User: The target is the transcription regulator TrmB N-terminal domain-containing protein from Bacteria candidate phyla.

Target sequence: MTDRKIVTQLIKFGFTVPQAKLYLAGLKLGPELMARLSRQSSVRRTTAYYIMKELMRRGFFSMRKVGKRSYYIATNGKELFKMIRRREKLIKKLLPLLNKLK

Starting nanobody, numbered sequentially: QVKLEESGGGLVQAGGSLRLSCAASGRTDSINVMGWFRQTPGKERELVAAIYWSDGSTHYADSVKGRFTISRDNAKSTVYLQMNSLKPEDTAVYYCAAFASETDPDYWGPGTQVTVSS

Backbone model:
Amino acid sequence: MTDRKIVTQLIKFGFTVPQAKLYLAGLKLGPELMARLSRQSSVRRTTAYYIMKELMRRGFFSMRKVGKRSYYIATNGKELFKMIRRREKLIKKLLPLLNKLK
Amino acid sequence: QVKLEESGGGLVQAGGSLRLSCAASGRTDSINVMGWFRQTPGKERELVAAIYWSDGSTHYADSVKGRFTISRDNAKSTVYLQMNSLKPEDTAVYYCAAFASETDPDYWGPGTQVTVSS
């Protein structure tokens, strides 16, 4: 029940259902391998790898290679807030330039 | 730069306990996650426990849940691993690691040997 509410809010934030499930699994498990994240999220492994690329590009995960293993680390609340603040600052710098386009 | 130093390893009988410490020095304000990995000969390093620096949340490998506890000193950049109910399969070199959010470099300690005799 709590998980369903969190997933609903993440979808409102701009996640697809599989993205929200995978991110929530990452927040619960901490740094983890894709096999474990896939099981916890109930997202098929091939789909999870595809989705992870986008989540990492958007800043919701990072990956650290330790030997031959890749550990995926979900961006937690305080770091997520820092990420949003950085994007706000970038928009403030960008807006004057965009306004010159008409 | 972050420098990590582990201490507290050693030889212990099965069922016993050890407490590992990892002191971080240098530019520690950039650390997001600290944790413990372990490695046995012929195997890849594996995550044992991790702690998020921002909110103190903790995470454990299934093999150590209920036996190991990761914690931190709130005032210092130091993490601890309390290892209880030790088993021979816990024998490994234990490495402290720190991951920073603003950089990609991983920081590692030199490792400390934990040997659990049957």

Model: All structures and outcomes here come from computation, not from measurement.

User: What is the expected effect of the binder replacements V33L, S54E, H59I and A100D?

Model: They are expected to diminish binding greatly, leaving no reliable pose. Binder H59 hydrogen-bonds to the backbone of target K28, L29 and G30, which an isoleucine side chain cannot do. Binder S54 bonds to target N76, and A100 to R64, so blame cannot be assigned singly.

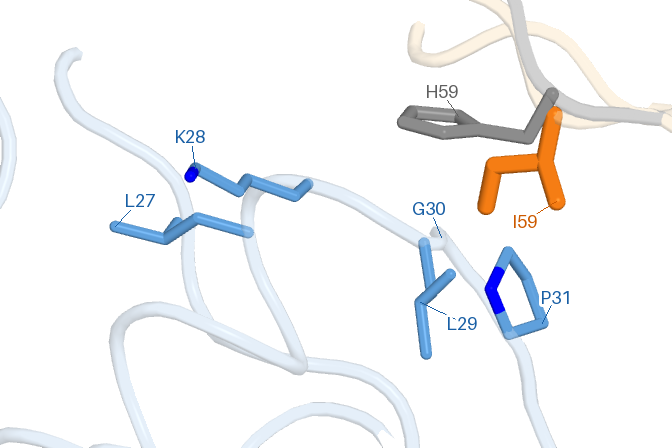
H59I is laid onto the earlier pose near target K28, L29 and G30, with the old side chain gray, the new orange and the target blue. Dashes in these pictures mark polar contacts in a single prediction; the text follows the consensus of the predictions, so the two can differ.

User: Estimate whether F99A with D104N improves, impairs or maintains binding.

Model: It likely impairs it severely, and the pose becomes uncertain. Binder F99 rests against target R64 and I73, while D104 only grazes R64, so losing the ring is the more plausible cause.

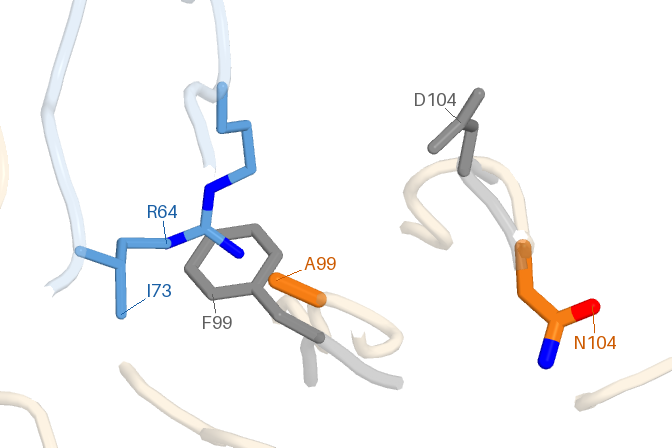
F99A and D104N are shown with target R64 and I73.

User: Is the effect of D55M with F99S on affinity positive, negative or null?

Model: Strongly negative, as predicted, with no dependable placement. Binder D55 hardly reaches target N76, but small, polar serine probably cannot replace the ring against I73.

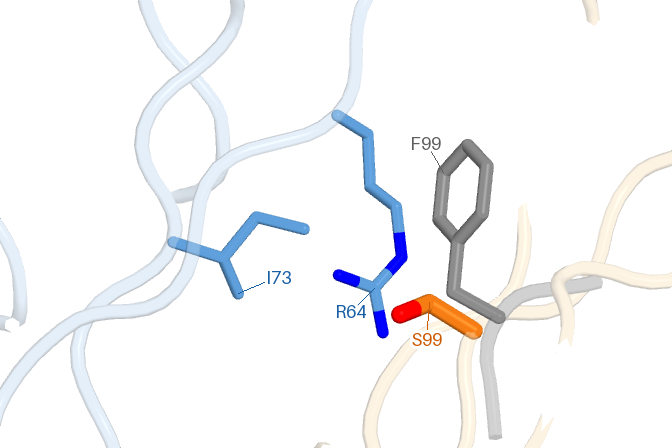
F99S is shown with target R64 and I73.

User: Does the N32L, D55Y mutant bind more tightly than the best design so far?

Model: No; predicted binding is far weaker, without a settled pose. Binder N32 lies against target E79, and D55 near N76. Greasier side chains may suit this polar patch poorly.

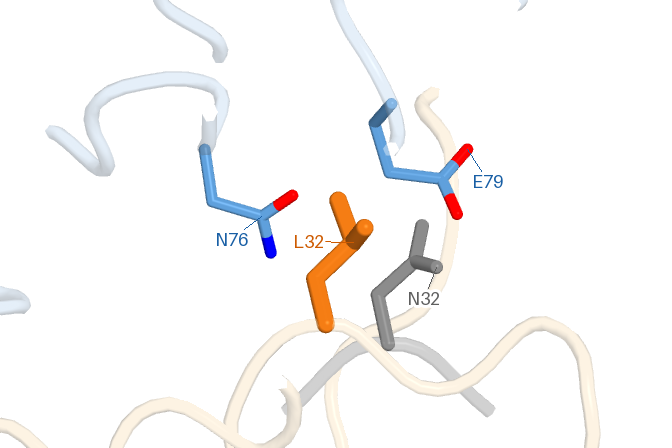
N32L is shown with target N76 and E79.

User: What should F99Q with D104I do to binding?

Model: They are expected to diminish it sharply, with no trustworthy pose. Binder D104 is peripheral, and glutamine, like alanine and serine, lacks the flat face F99 offers target R64 and I73. That suggests the ring matters, though it never changes alone.

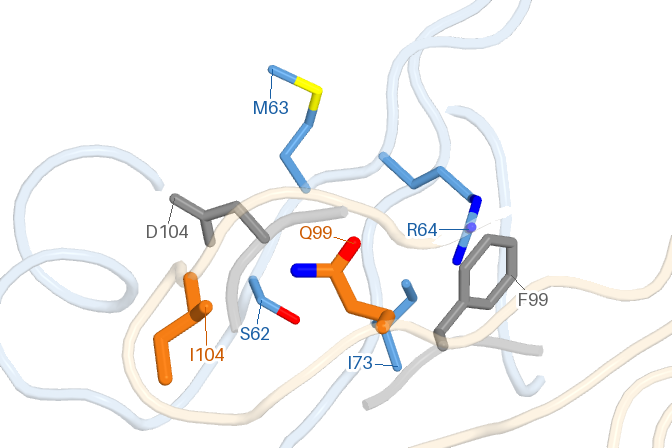
F99Q and D104I are shown near target R64 and I73.

User: How do you estimate S54T with D106R fares?

Model: It likely impairs binding greatly, and no clear pose emerges. Binder D106 forms a salt bridge with target R64, which arginine would presumably repel. Threonine also adds a branch beside target N76 and K78.

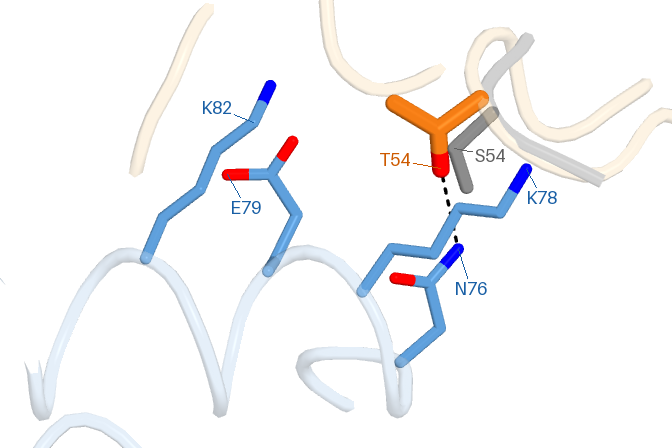
S54T is shown with target N76, K78 and E79.

User: Is the effect of T103E with P105A positive, negative or null?

Model: About null in the prediction, so the starting nanobody stays. Binder position 103 has no lasting contact either way. Binder A105 gains a backbone hydrogen bond to target R64, and D104 a salt bridge to it, without evident benefit.

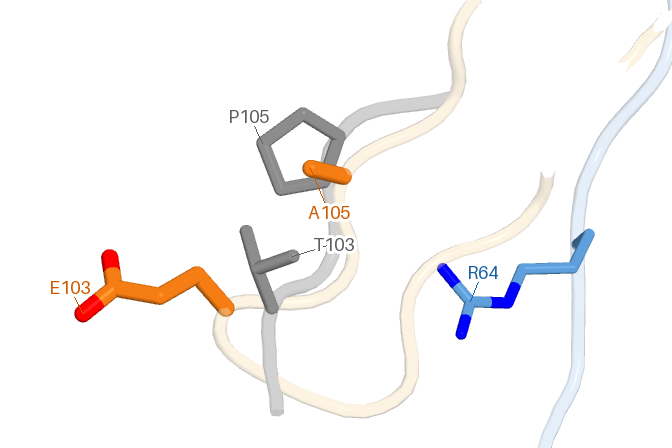
P105A and T103E are shown with target R64.

User: Does the Y52L, H59S, S101N, E102Q mutant bind more tightly?

Model: No; modelled binding is much weaker, and the pose is unresolved. Binder Y52 bonds to the backbone of target A74, and H59 to that of K28 through G30. Shorter side chains probably forfeit both anchors, whereas binder S101 and E102 have no stable contacts to lose.

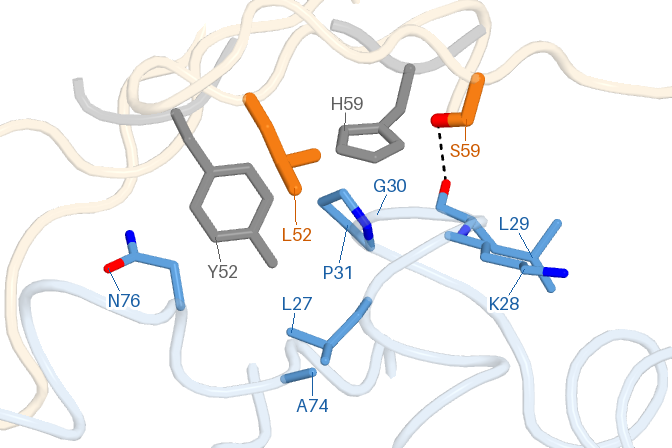
H59S and Y52L are shown near target K28, G30, A74 and N76.

User: What is the expected effect of A100G with S101L?

Model: They are expected to enhance binding, making this the best design so far. Binder G100 keeps its backbone bond to target R64, while L101 reaches target R86, which serine did not. Binder D29, V33 and S54 gain contacts with target K82, I73 and E79, respectively. Glycine's flexibility may help leucine settle.

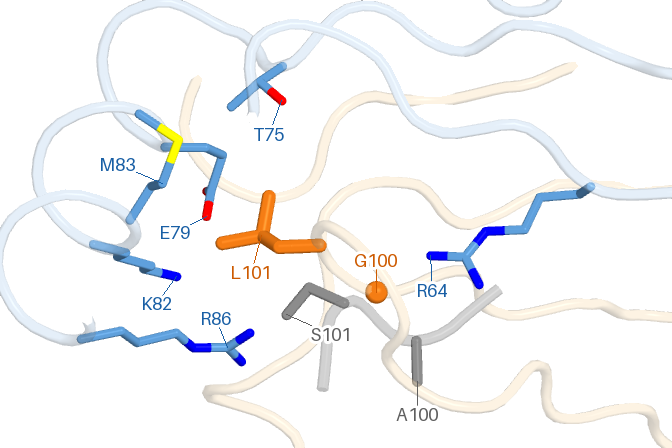
S101L and A100G are shown with target R64, E79 and R86.

User: Estimate the effect of V33L with L101Q on that design.

Model: It likely impairs binding, so neither is kept. Binder position 33 shifts from target I73 to P31, and Q101 trades packing against target R86 for a hydrogen bond to E79. Binder D29 and S54 lose their new bonds, perhaps outweighing that gain.

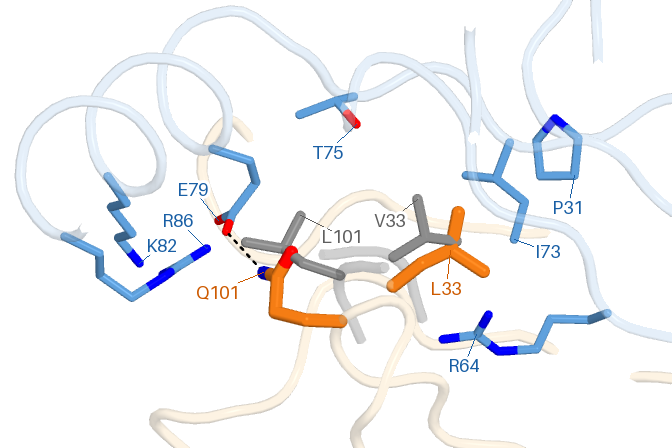
L101Q and V33L are shown with target P31, I73, E79 and R86.

User: Is S54Q with L101Y positive, negative or null for affinity?

Model: Roughly null, by prediction, so the best design so far stands. Binder Q54 gives up serine's bonds to target N76 and E79. Binder Y101 leaves target R86 but bonds to E79 and R64, so gains and losses may cancel.

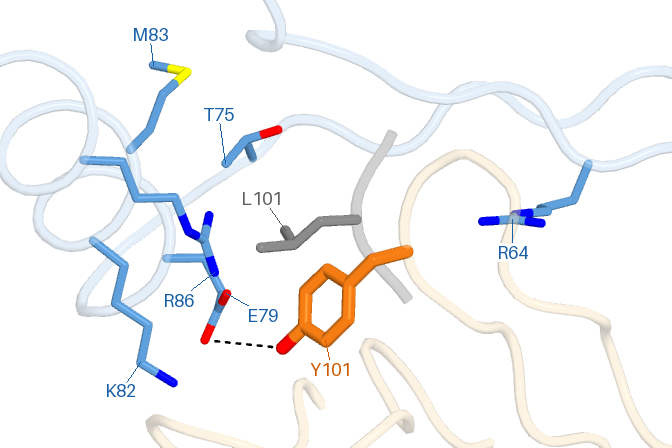
L101Y is shown with target R64, E79 and R86.

User: Does the D29Q, E102L, D104Y, D106E mutant bind more tightly?

Model: No; computed binding is weaker, and the mutant is dropped. Binder E106 retains the salt bridge to target R64, but Q29 loses target K82. Binder positions 102 and 104 surrender salt bridges to target R87 and R86, and L102's new packing against target G59 and M83 apparently does not compensate.

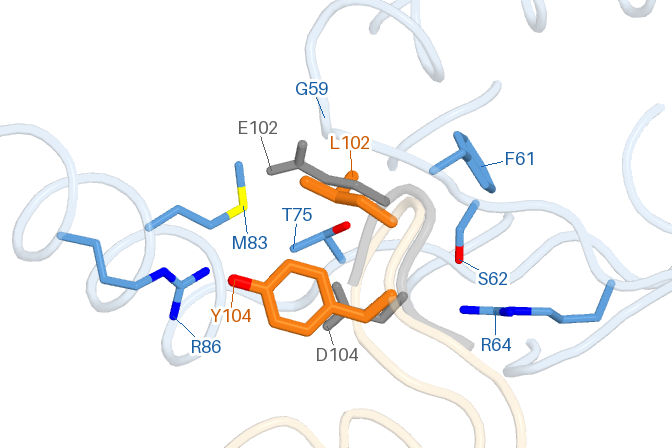
E102L and D104Y are shown near target G59, R64, M83 and R86.

User: What do you expect from N32R, V33L, E102N and D106N?

Model: They are expected to enhance binding, and all four carry forward. Where asparagine only brushed the surface, binder R32 forms a salt bridge with target E79 and hydrogen bonds to S62 and the A74 backbone. Binder N106 exchanges its salt bridge for hydrogen bonds to target R64 and the K65 backbone. Binder L33 makes only light contact, and N102 loses the bridge to target R87. Arginine's reach and charge may explain the gain, but it is not isolated.

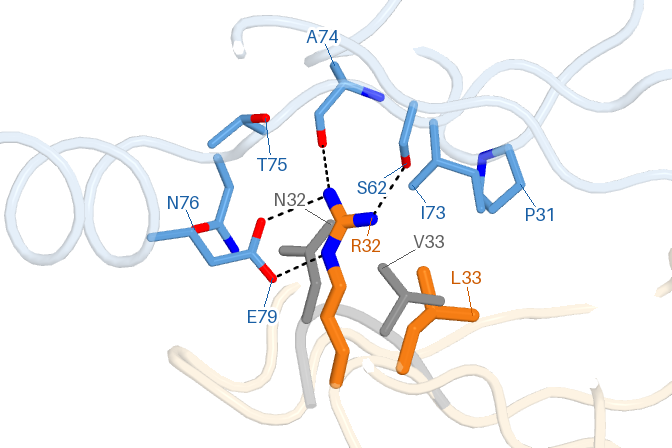
N32R and V33L are shown with target P31, S62, A74 and E79.

User: Estimate whether Y52W with F99Y improves, impairs or maintains binding.

Model: It likely impairs binding greatly, so both are discarded. Binder W52 preserves the packing but, lacking tyrosine's hydroxyl, loses the bond to target A74. Binder Y99 slips off target I73, and R32 loses its bonds to target S62 and A74. The fit here seems to demand more than just an aromatic ring.

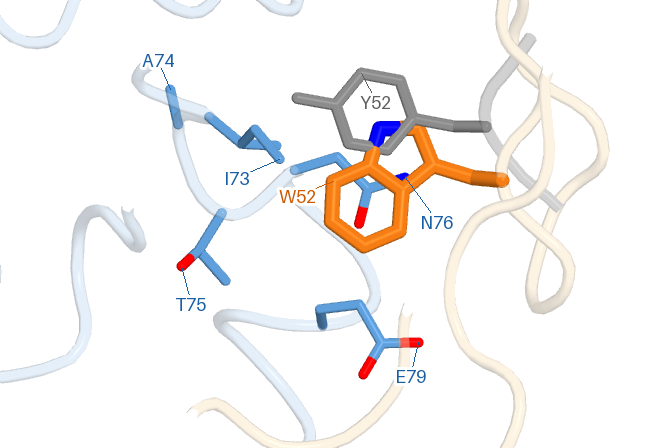
Y52W is shown with target I73, A74, N76 and E79.

User: Is the effect of S54T with G100W positive, negative or null?

Model: Predicted negative, so neither stays. Binder T54 still bonds to target N76 but leans on E79 instead of K78. Binder W100 keeps the backbone bond to target R64 while neighboring L101 loses its own, perhaps because the bulk disturbs the loop.

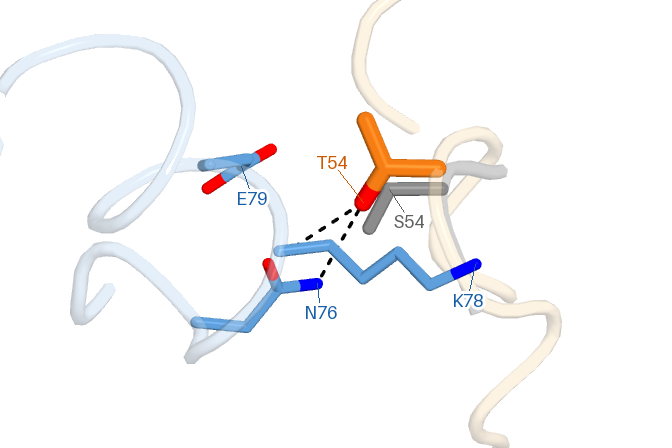
S54T is shown with target N76, K78 and E79.

User: Does the T58P, T103D mutant bind more tightly than the best design so far?

Model: Yes, it is predicted to bind more tightly, and both are kept. Neither position steadily touches the target before or after, so direct contacts do not explain this. Elsewhere, binder F99 gains target V66, and N102 takes over L101's backbone bond to target R64.

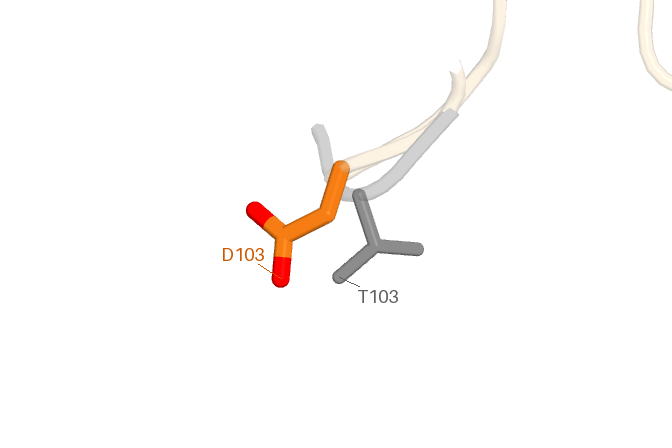
T103D is shown with no target residue close enough to draw.

User: Which design is best overall, and what does this target want?

Model: That mutant is best, with far better predicted binding than the start and a moderately confident interface. It carries N32R, V33L, T58P, A100G, S101L, E102N, T103D and D106N.

Final sequence: QVKLEESGGGLVQAGGSLRLSCAASGRTDSIRLMGWFRQTPGKERELVAAIYWSDGSPHYADSVKGRFTISRDNAKSTVYLQMNSLKPEDTAVYYCAAFGLNDDPNYWGPGTQVTVSS

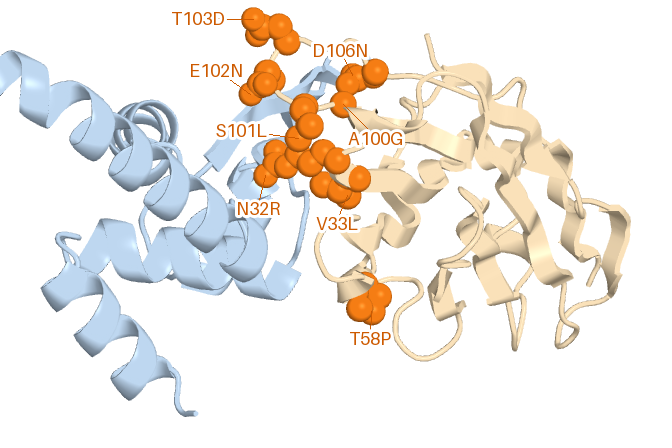
The final complex shows the target in pale blue, the binder in pale orange and the changed side chains as orange spheres.

The predictions favor binder F99 against target R64, V66 and I73, with binder Y52 and H59 bonding to the target backbone. They also favor a long, positive R32 beside target E79, a small, polar S54 at target N76, and a flexible G100 and polar N106 at target R64. The untested framework residues F37, L47 and W108 supply hydrophobic packing over target P31, V66 and Y71.

Since replacements always come in groups, the cautions are inferences: avoid replacing binder Y52, H59 or F99, even with similar rings, or placing threonine at 54, great bulk at 100, or positive charge at 106.